Side-chain substitutions in a nanobody against a Tylenchina C2 domain-containing protein

Starting nanobody: QVQLQESGGGLVQAGGSLRLSCAASRSISSFDAMNWYRQPPGMQRELVATIASNGDTDYADSVKGRFTISRDRARNTVYLQMNSLKPEDTGVYYCNALDLGGFGEPPQQYWGQGTQVTVSS

Target, a C2 domain-containing protein from Tylenchina (possibly one domain of it): MEIGEICVPLKDLTQLHTKKEVRIVEELKFKTNAKKVGKISITTAIQNKVLTVGIIKVDDLPKWGIIGAPDVCVRVKIFQEGAKESIQVKHSRVIKSTCSAVYKESIAFLIQAKPADLTKTQVTVSVHDTSRSATGDDIIGSVFLGPHSIDKSEGEQWKNTIEHLGKEYKGSHNLKPPSINNHNPEVHVSETHSDSEE

Residues were numbered sequentially along each chain, without an antibody numbering scheme. All structures and changes in binding were computed, and none was checked by experiment.

The starting design sat against several target strands and their neighbouring loops. In CDR3, L100 rested on target V50, A108, F109 and L110, F103 on target K90, H91 and S92, and P107 on target A108. CDR2 faced lysines: D56 formed a salt bridge with target K84, D58 paired with target K49 and K114, and T50 lay against target K49. Framework residues Y37 and L47 met target N48, while framework K64 sat near the like charge of target K114. Each candidate was compared with the parent sequence, the best design up to that point.

The first candidate carried D56Y, replacing the CDR2 aspartate that lay against target K84 and paired with its charge. It ranked lower, and no reliable binding arrangement emerged. Tyrosine can lie along a lysine side chain but cannot balance its charge, so the loss of the salt bridge was a likely cause.

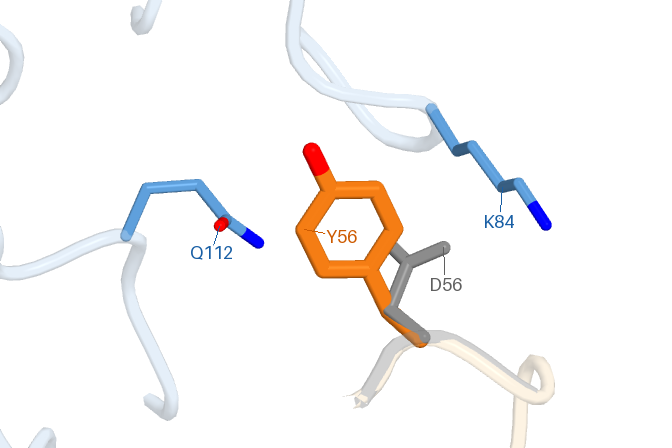
D56Y overlaid on the parent's pose near target K84 and Q112, with the old side chain gray, the new one orange and target residues blue. Throughout, dashed lines are the polar contacts of just the one model drawn; the description keeps to bonds found in a majority of the models.

A52K put a long, positive side chain at a CDR2 position that had only grazed target L110. The modelled interface deteriorated, leaving the nanobody's placement uncertain. A lysine may have been too large here, or unwelcome on a target surface already rich in lysines.

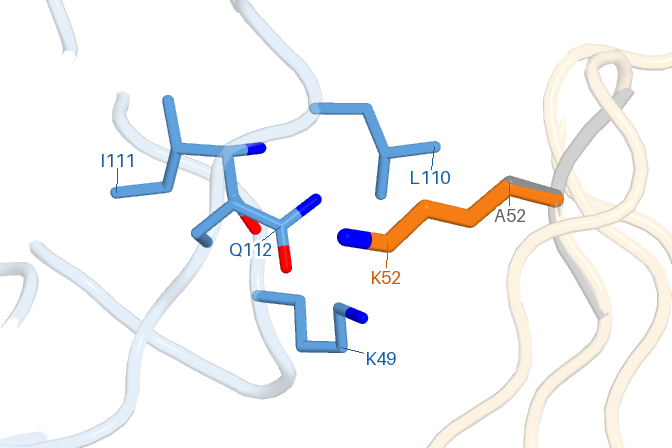
A52K overlaid on the parent's pose, with target K49, L110 and Q112.

D56G and G104A were tried together. Binder D56 had paired with target K84, and G104 in CDR3 had brushed target E105. The candidate ranked below the parent and could not be placed with confidence. Either the missing charge or the reduced backbone freedom at 104 could have been responsible.

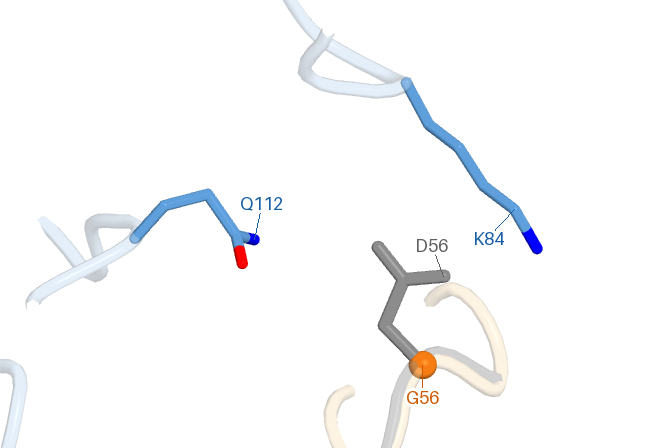
D56G overlaid on the parent's pose beside target K84 and Q112.

Another pair, N54L and F103L, changed a CDR2 asparagine at the edge of target K84 and the CDR3 ring resting on target K90, H91 and S92. A lower ranking followed, with no dependable pose. Leucine kept position 103 hydrophobic but offered no flat aromatic face, which may have mattered, although its effect could not be separated from that of N54L.

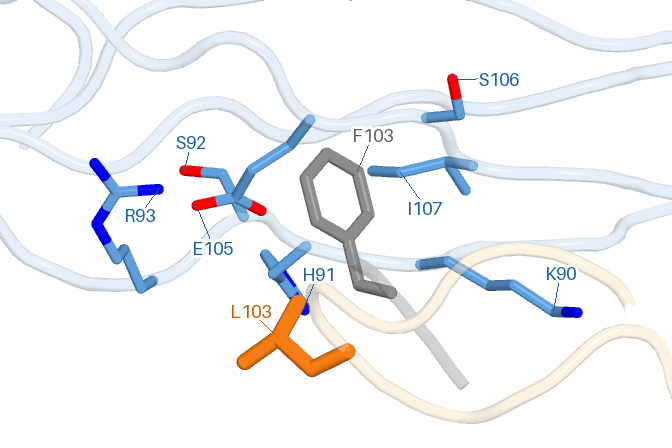
F103L among target K90, H91, S92 and I107.

F103E exchanged that same ring, with its contacts to target K90, H91 and S92, for a carboxylate. The modelled interface worsened and the binding position was unresolved. Although target K90 and R93 offered positive charge nearby, the site appeared to need a broad packing surface more than an acid.

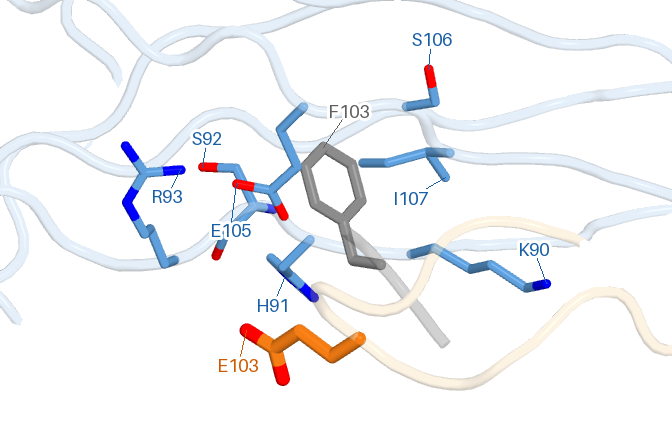
F103E with target K90, H91, R93 and E105.

F103Y added only a hydroxyl to the ring lying on target K90, H91 and S92. This candidate also ranked lower and lacked a trustworthy pose. Aromatic character alone was evidently insufficient, perhaps because the hydroxyl found no suitable partner.

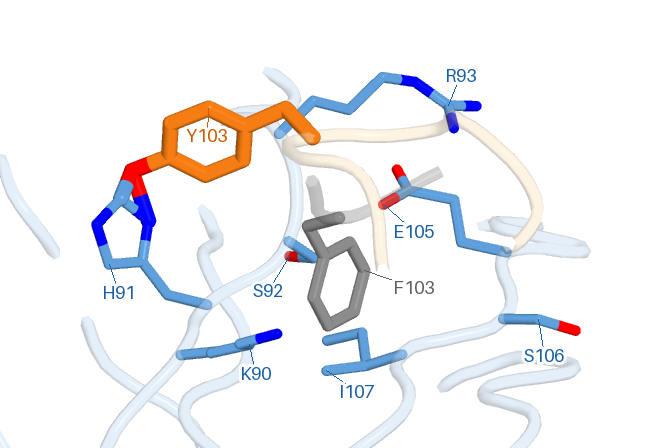
F103Y beside target H91, S92 and E105.

N54E introduced an acid where the binder's asparagine had lightly touched target K84. It ranked behind the parent, and no settled complex was predicted. A nearby lysine did not guarantee a useful salt bridge, and target E85, next along the same loop, may have opposed the new charge.

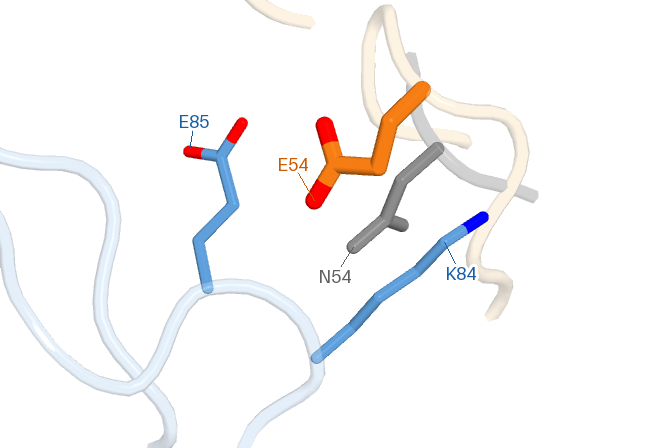
N54E near target K84 and E85.

D56T with D58W replaced both CDR2 aspartates, the first paired with target K84 and the second with target K49 and K114. The modelled interface deteriorated, with no clear placement. Neither new residue could form a salt bridge, so lost charge complementarity was a plausible reason, possibly compounded by the bulk of tryptophan.

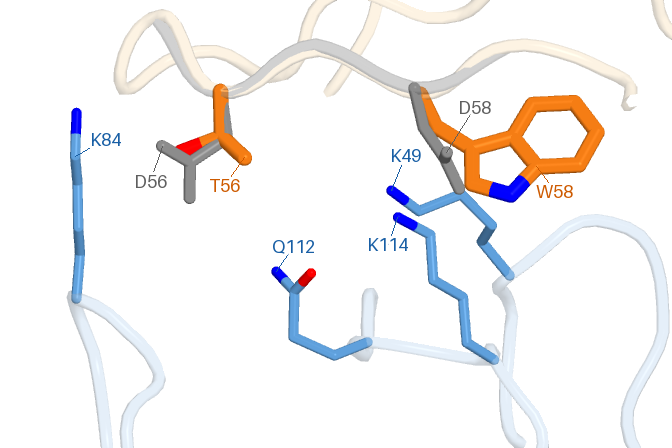
D58W and D56T overlaid on the parent's pose, with target K49, K84 and K114.

N54Y placed an aromatic ring at the binder position that skimmed target K84. The candidate ranked lower and its pose was unreliable. Leucine, glutamate and tyrosine are all larger than asparagine, so this CDR2 turn may have been short of room or suited to asparagine's backbone preferences.

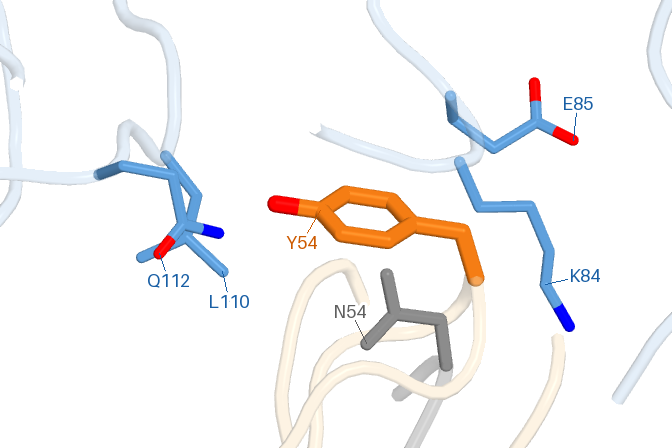
N54Y with target K84, E85, L110 and Q112.

L100R altered the CDR3 leucine seated on target V50, A108, F109 and L110. The modelled interface became poorer, and the nanobody had no well-defined position. These strand residues formed a nonpolar patch, where burying an arginine's charge would probably be costly.

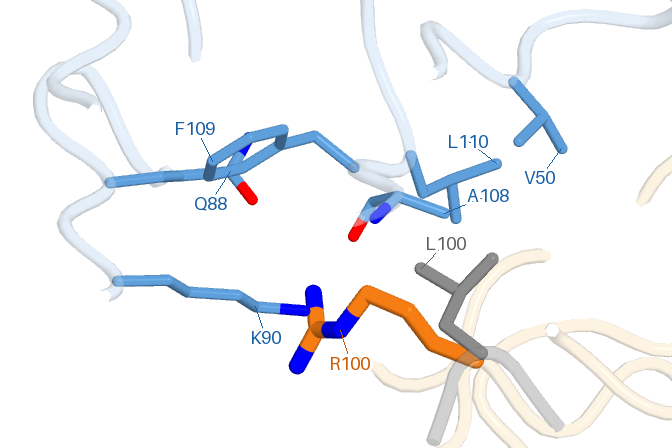
L100R overlaid on the parent's pose, with target V50, A108, F109 and L110.

D58A was combined with G102S. Binder D58 had bridged target K49 and K114, whereas G102 in CDR3 had no persistent contact. The pair ranked lower and gave no convincing complex. Removing the acid between the lysines was the more obvious explanation, but serine could also have changed the loop's shape.

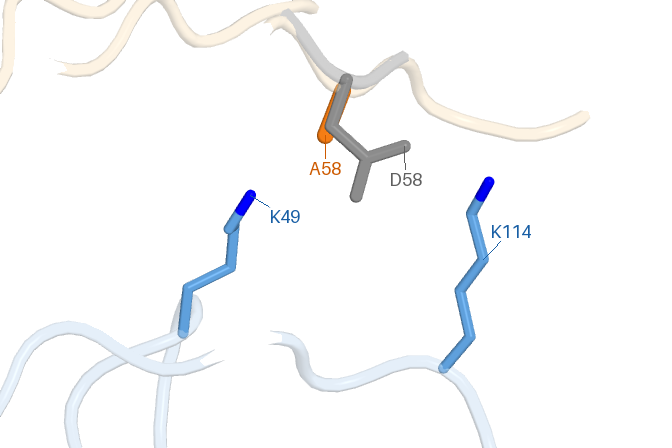
D58A overlaid on the parent's pose near target K49 and K114.

D56S and G104T put small polar side chains in place of the binder's partner for target K84 and the glycine that grazed target E105. Again the ranking fell and the pose was uncertain. Every replacement at 56 had removed the negative charge, which suggested a common cause, though a branched residue at 104 may also have strained CDR3.

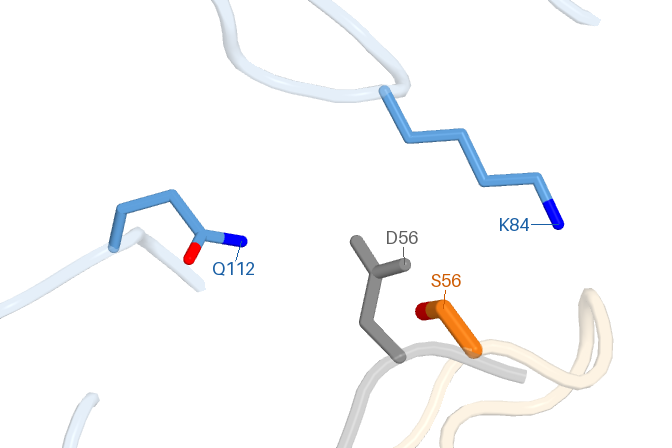
D56S beside target K84 and Q112.

F103W and Q109H came next, both in CDR3. F103 had rested on target K90, H91 and S92, and binder Q109 had made no lasting contact. The modelled interface improved greatly, and this candidate became the parent sequence with both substitutions.

W103 kept the contacts with target H91 and S92, left K90, and reached target I55, Y103, E105 and I107, forming a hydrogen bond to E105. The larger indole probably filled space that phenylalanine could not, while supplying an NH donor. The backbone of binder G104 now also hydrogen-bonded to that of target S106. H109 stayed clear of the target, which pointed to tryptophan, but this pair alone could not assign the credit.

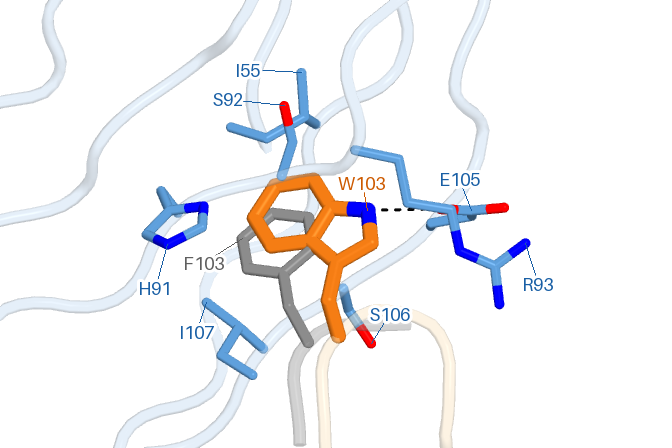
F103W among target I55, H91, S92, E105 and I107.

On this parent, D58Q and G104D changed the aspartate paired with target K49 and K114 and the glycine bonded to the backbone of target S106. The candidate ranked far lower, with no credible pose. Glutamine lacked the charge for the lysines, and aspartate at 104 might have disturbed the backbone pairing or repelled target E105. Their shares of the loss remained unknown.

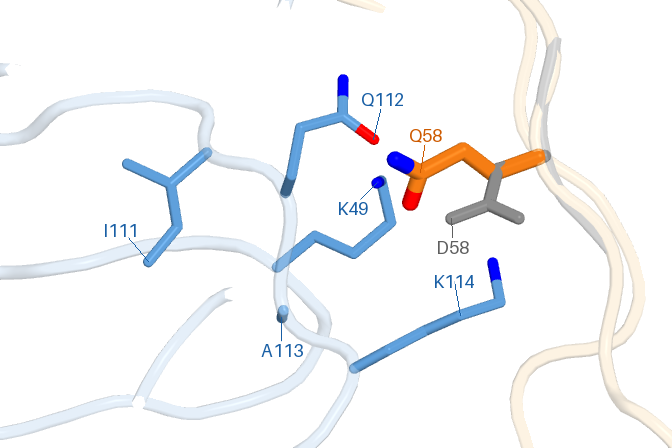
D58Q overlaid on the parent's pose, with target K49, Q112 and K114.

D99K reversed the charge of a CDR3 residue that had no regular contact with the target. It ranked higher and was carried into the parent sequence. K99 made no sustained contact either, so the contacts did not explain the gain. An indirect effect on the loop was possible.

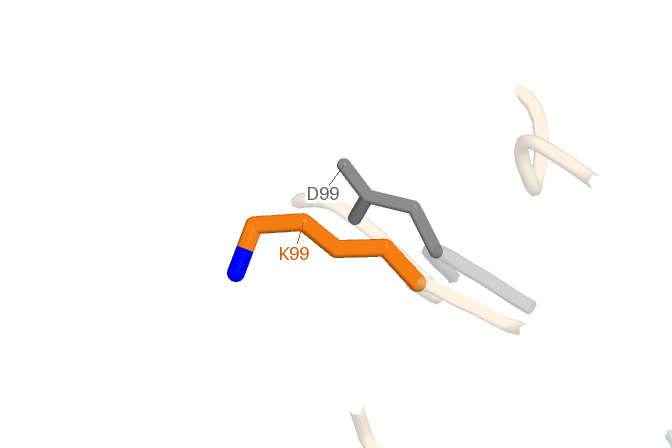
D99K, with no target residue close enough to be drawn.

W103Y replaced the indole, which by then lay against target I55, H91, S92, R93, Y103, E105 and I107 and hydrogen-bonded to E105. The modelled interface deteriorated sharply, and the placement became doubtful. Tyrosine is also an aromatic hydrogen-bond donor, but it probably matched neither the indole's breadth nor the position of its NH.

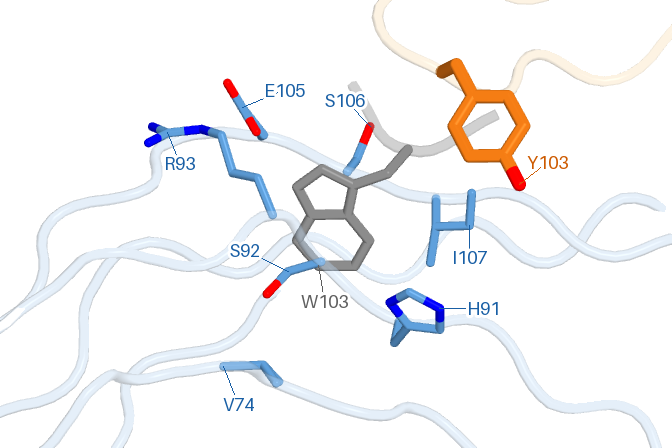
W103Y overlaid on the parent's pose, with target H91, R93, E105 and I107.

W103F restored the original ring in place of the tryptophan that reached from target H91 to I55 and I107, while keeping K99 and H109. It ranked far below the parent. Phenylalanine held only target H91 and S92, losing the wider packing and the hydrogen bond to target E105. This single reversal showed that tryptophan itself mattered to the predicted binding.

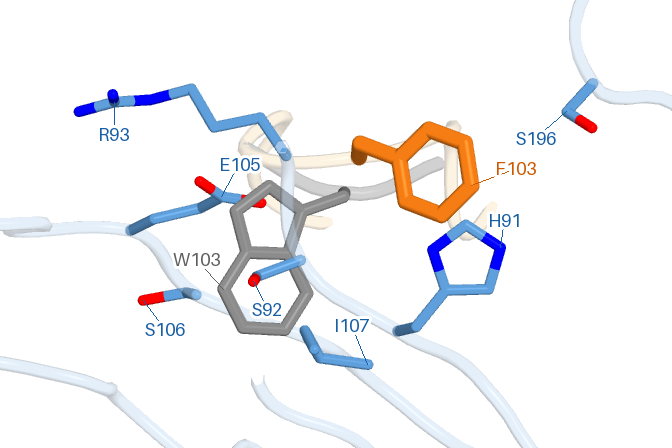
W103F beside target H91, S92, E105 and I107.

G102Y with W103A moved the aromatic bulk one position along CDR3. G102 had just touched target S106, while W103 had occupied the site around target I55, H91, E105 and I107. The ranking dropped steeply and no reliable pose remained. Alanine presumably left that site empty, and the neighbouring tyrosine either failed to compensate or added strain of its own.

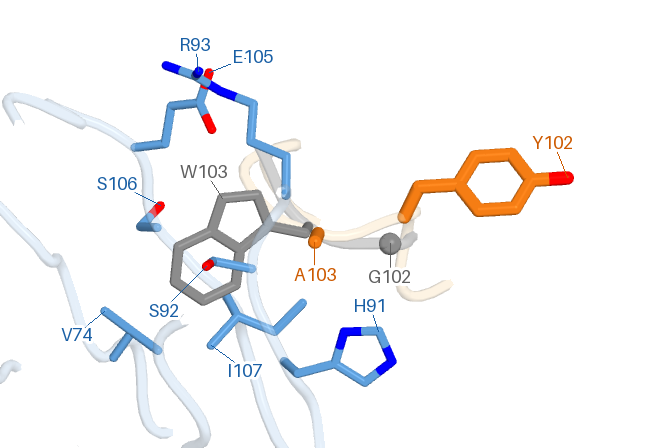
W103A and G102Y overlaid on the parent's pose, with target H91, E105, S106 and I107.

The best design overall carried D99K, F103W and Q109H. It ranked far higher than the start, although confidence in its predicted interface was only moderate.

Final nanobody: QVQLQESGGGLVQAGGSLRLSCAASRSISSFDAMNWYRQPPGMQRELVATIASNGDTDYADSVKGRFTISRDRARNTVYLQMNSLKPEDTGVYYCNALKLGGWGEPPQHYWGQGTQVTVSS

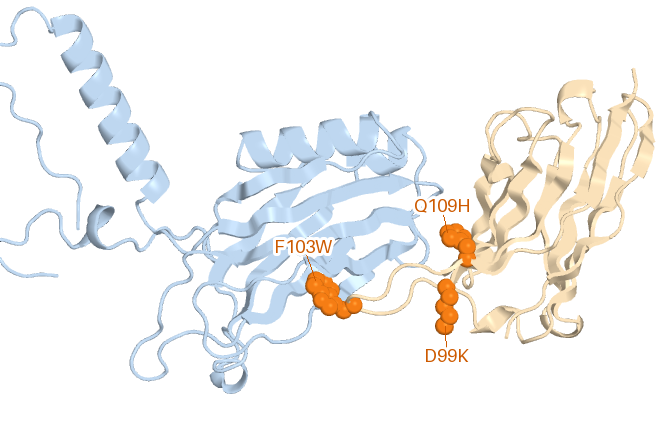
The whole final complex, with the target pale blue, the binder pale orange and the side chains that differ from the start as orange spheres.

For this target, the predictions favored a CDR3 anchored by tryptophan at 103, covering target I55, H91, S92, R93, Y103, E105 and I107 and donating a hydrogen bond to E105. Beside it, they favored nonpolar leucine at 100 on target V50, A108, F109 and L110. Glycine at 104 paired with the backbone of target S106, though it was never changed alone. Lysine was preferred to aspartate at 99 for reasons that remained unclear, and H109 had no demonstrated role.

The lysine-rich target loops favored acids: binder D56 for target K84, with a hydrogen bond to Q112, and binder D58 for target K49 and K114, the latter also met by framework D61. The evidence was more direct for D56, since D58 was only replaced alongside other substitutions. Binder Y37, L47, T50 and P107 and the backbones of N54 and Y59 completed the interface. The changes the predictions disfavored were smaller or charged side chains at 103, arginine at 100, lysine at 52, larger residues at 54, and loss of the CDR2 negative charges.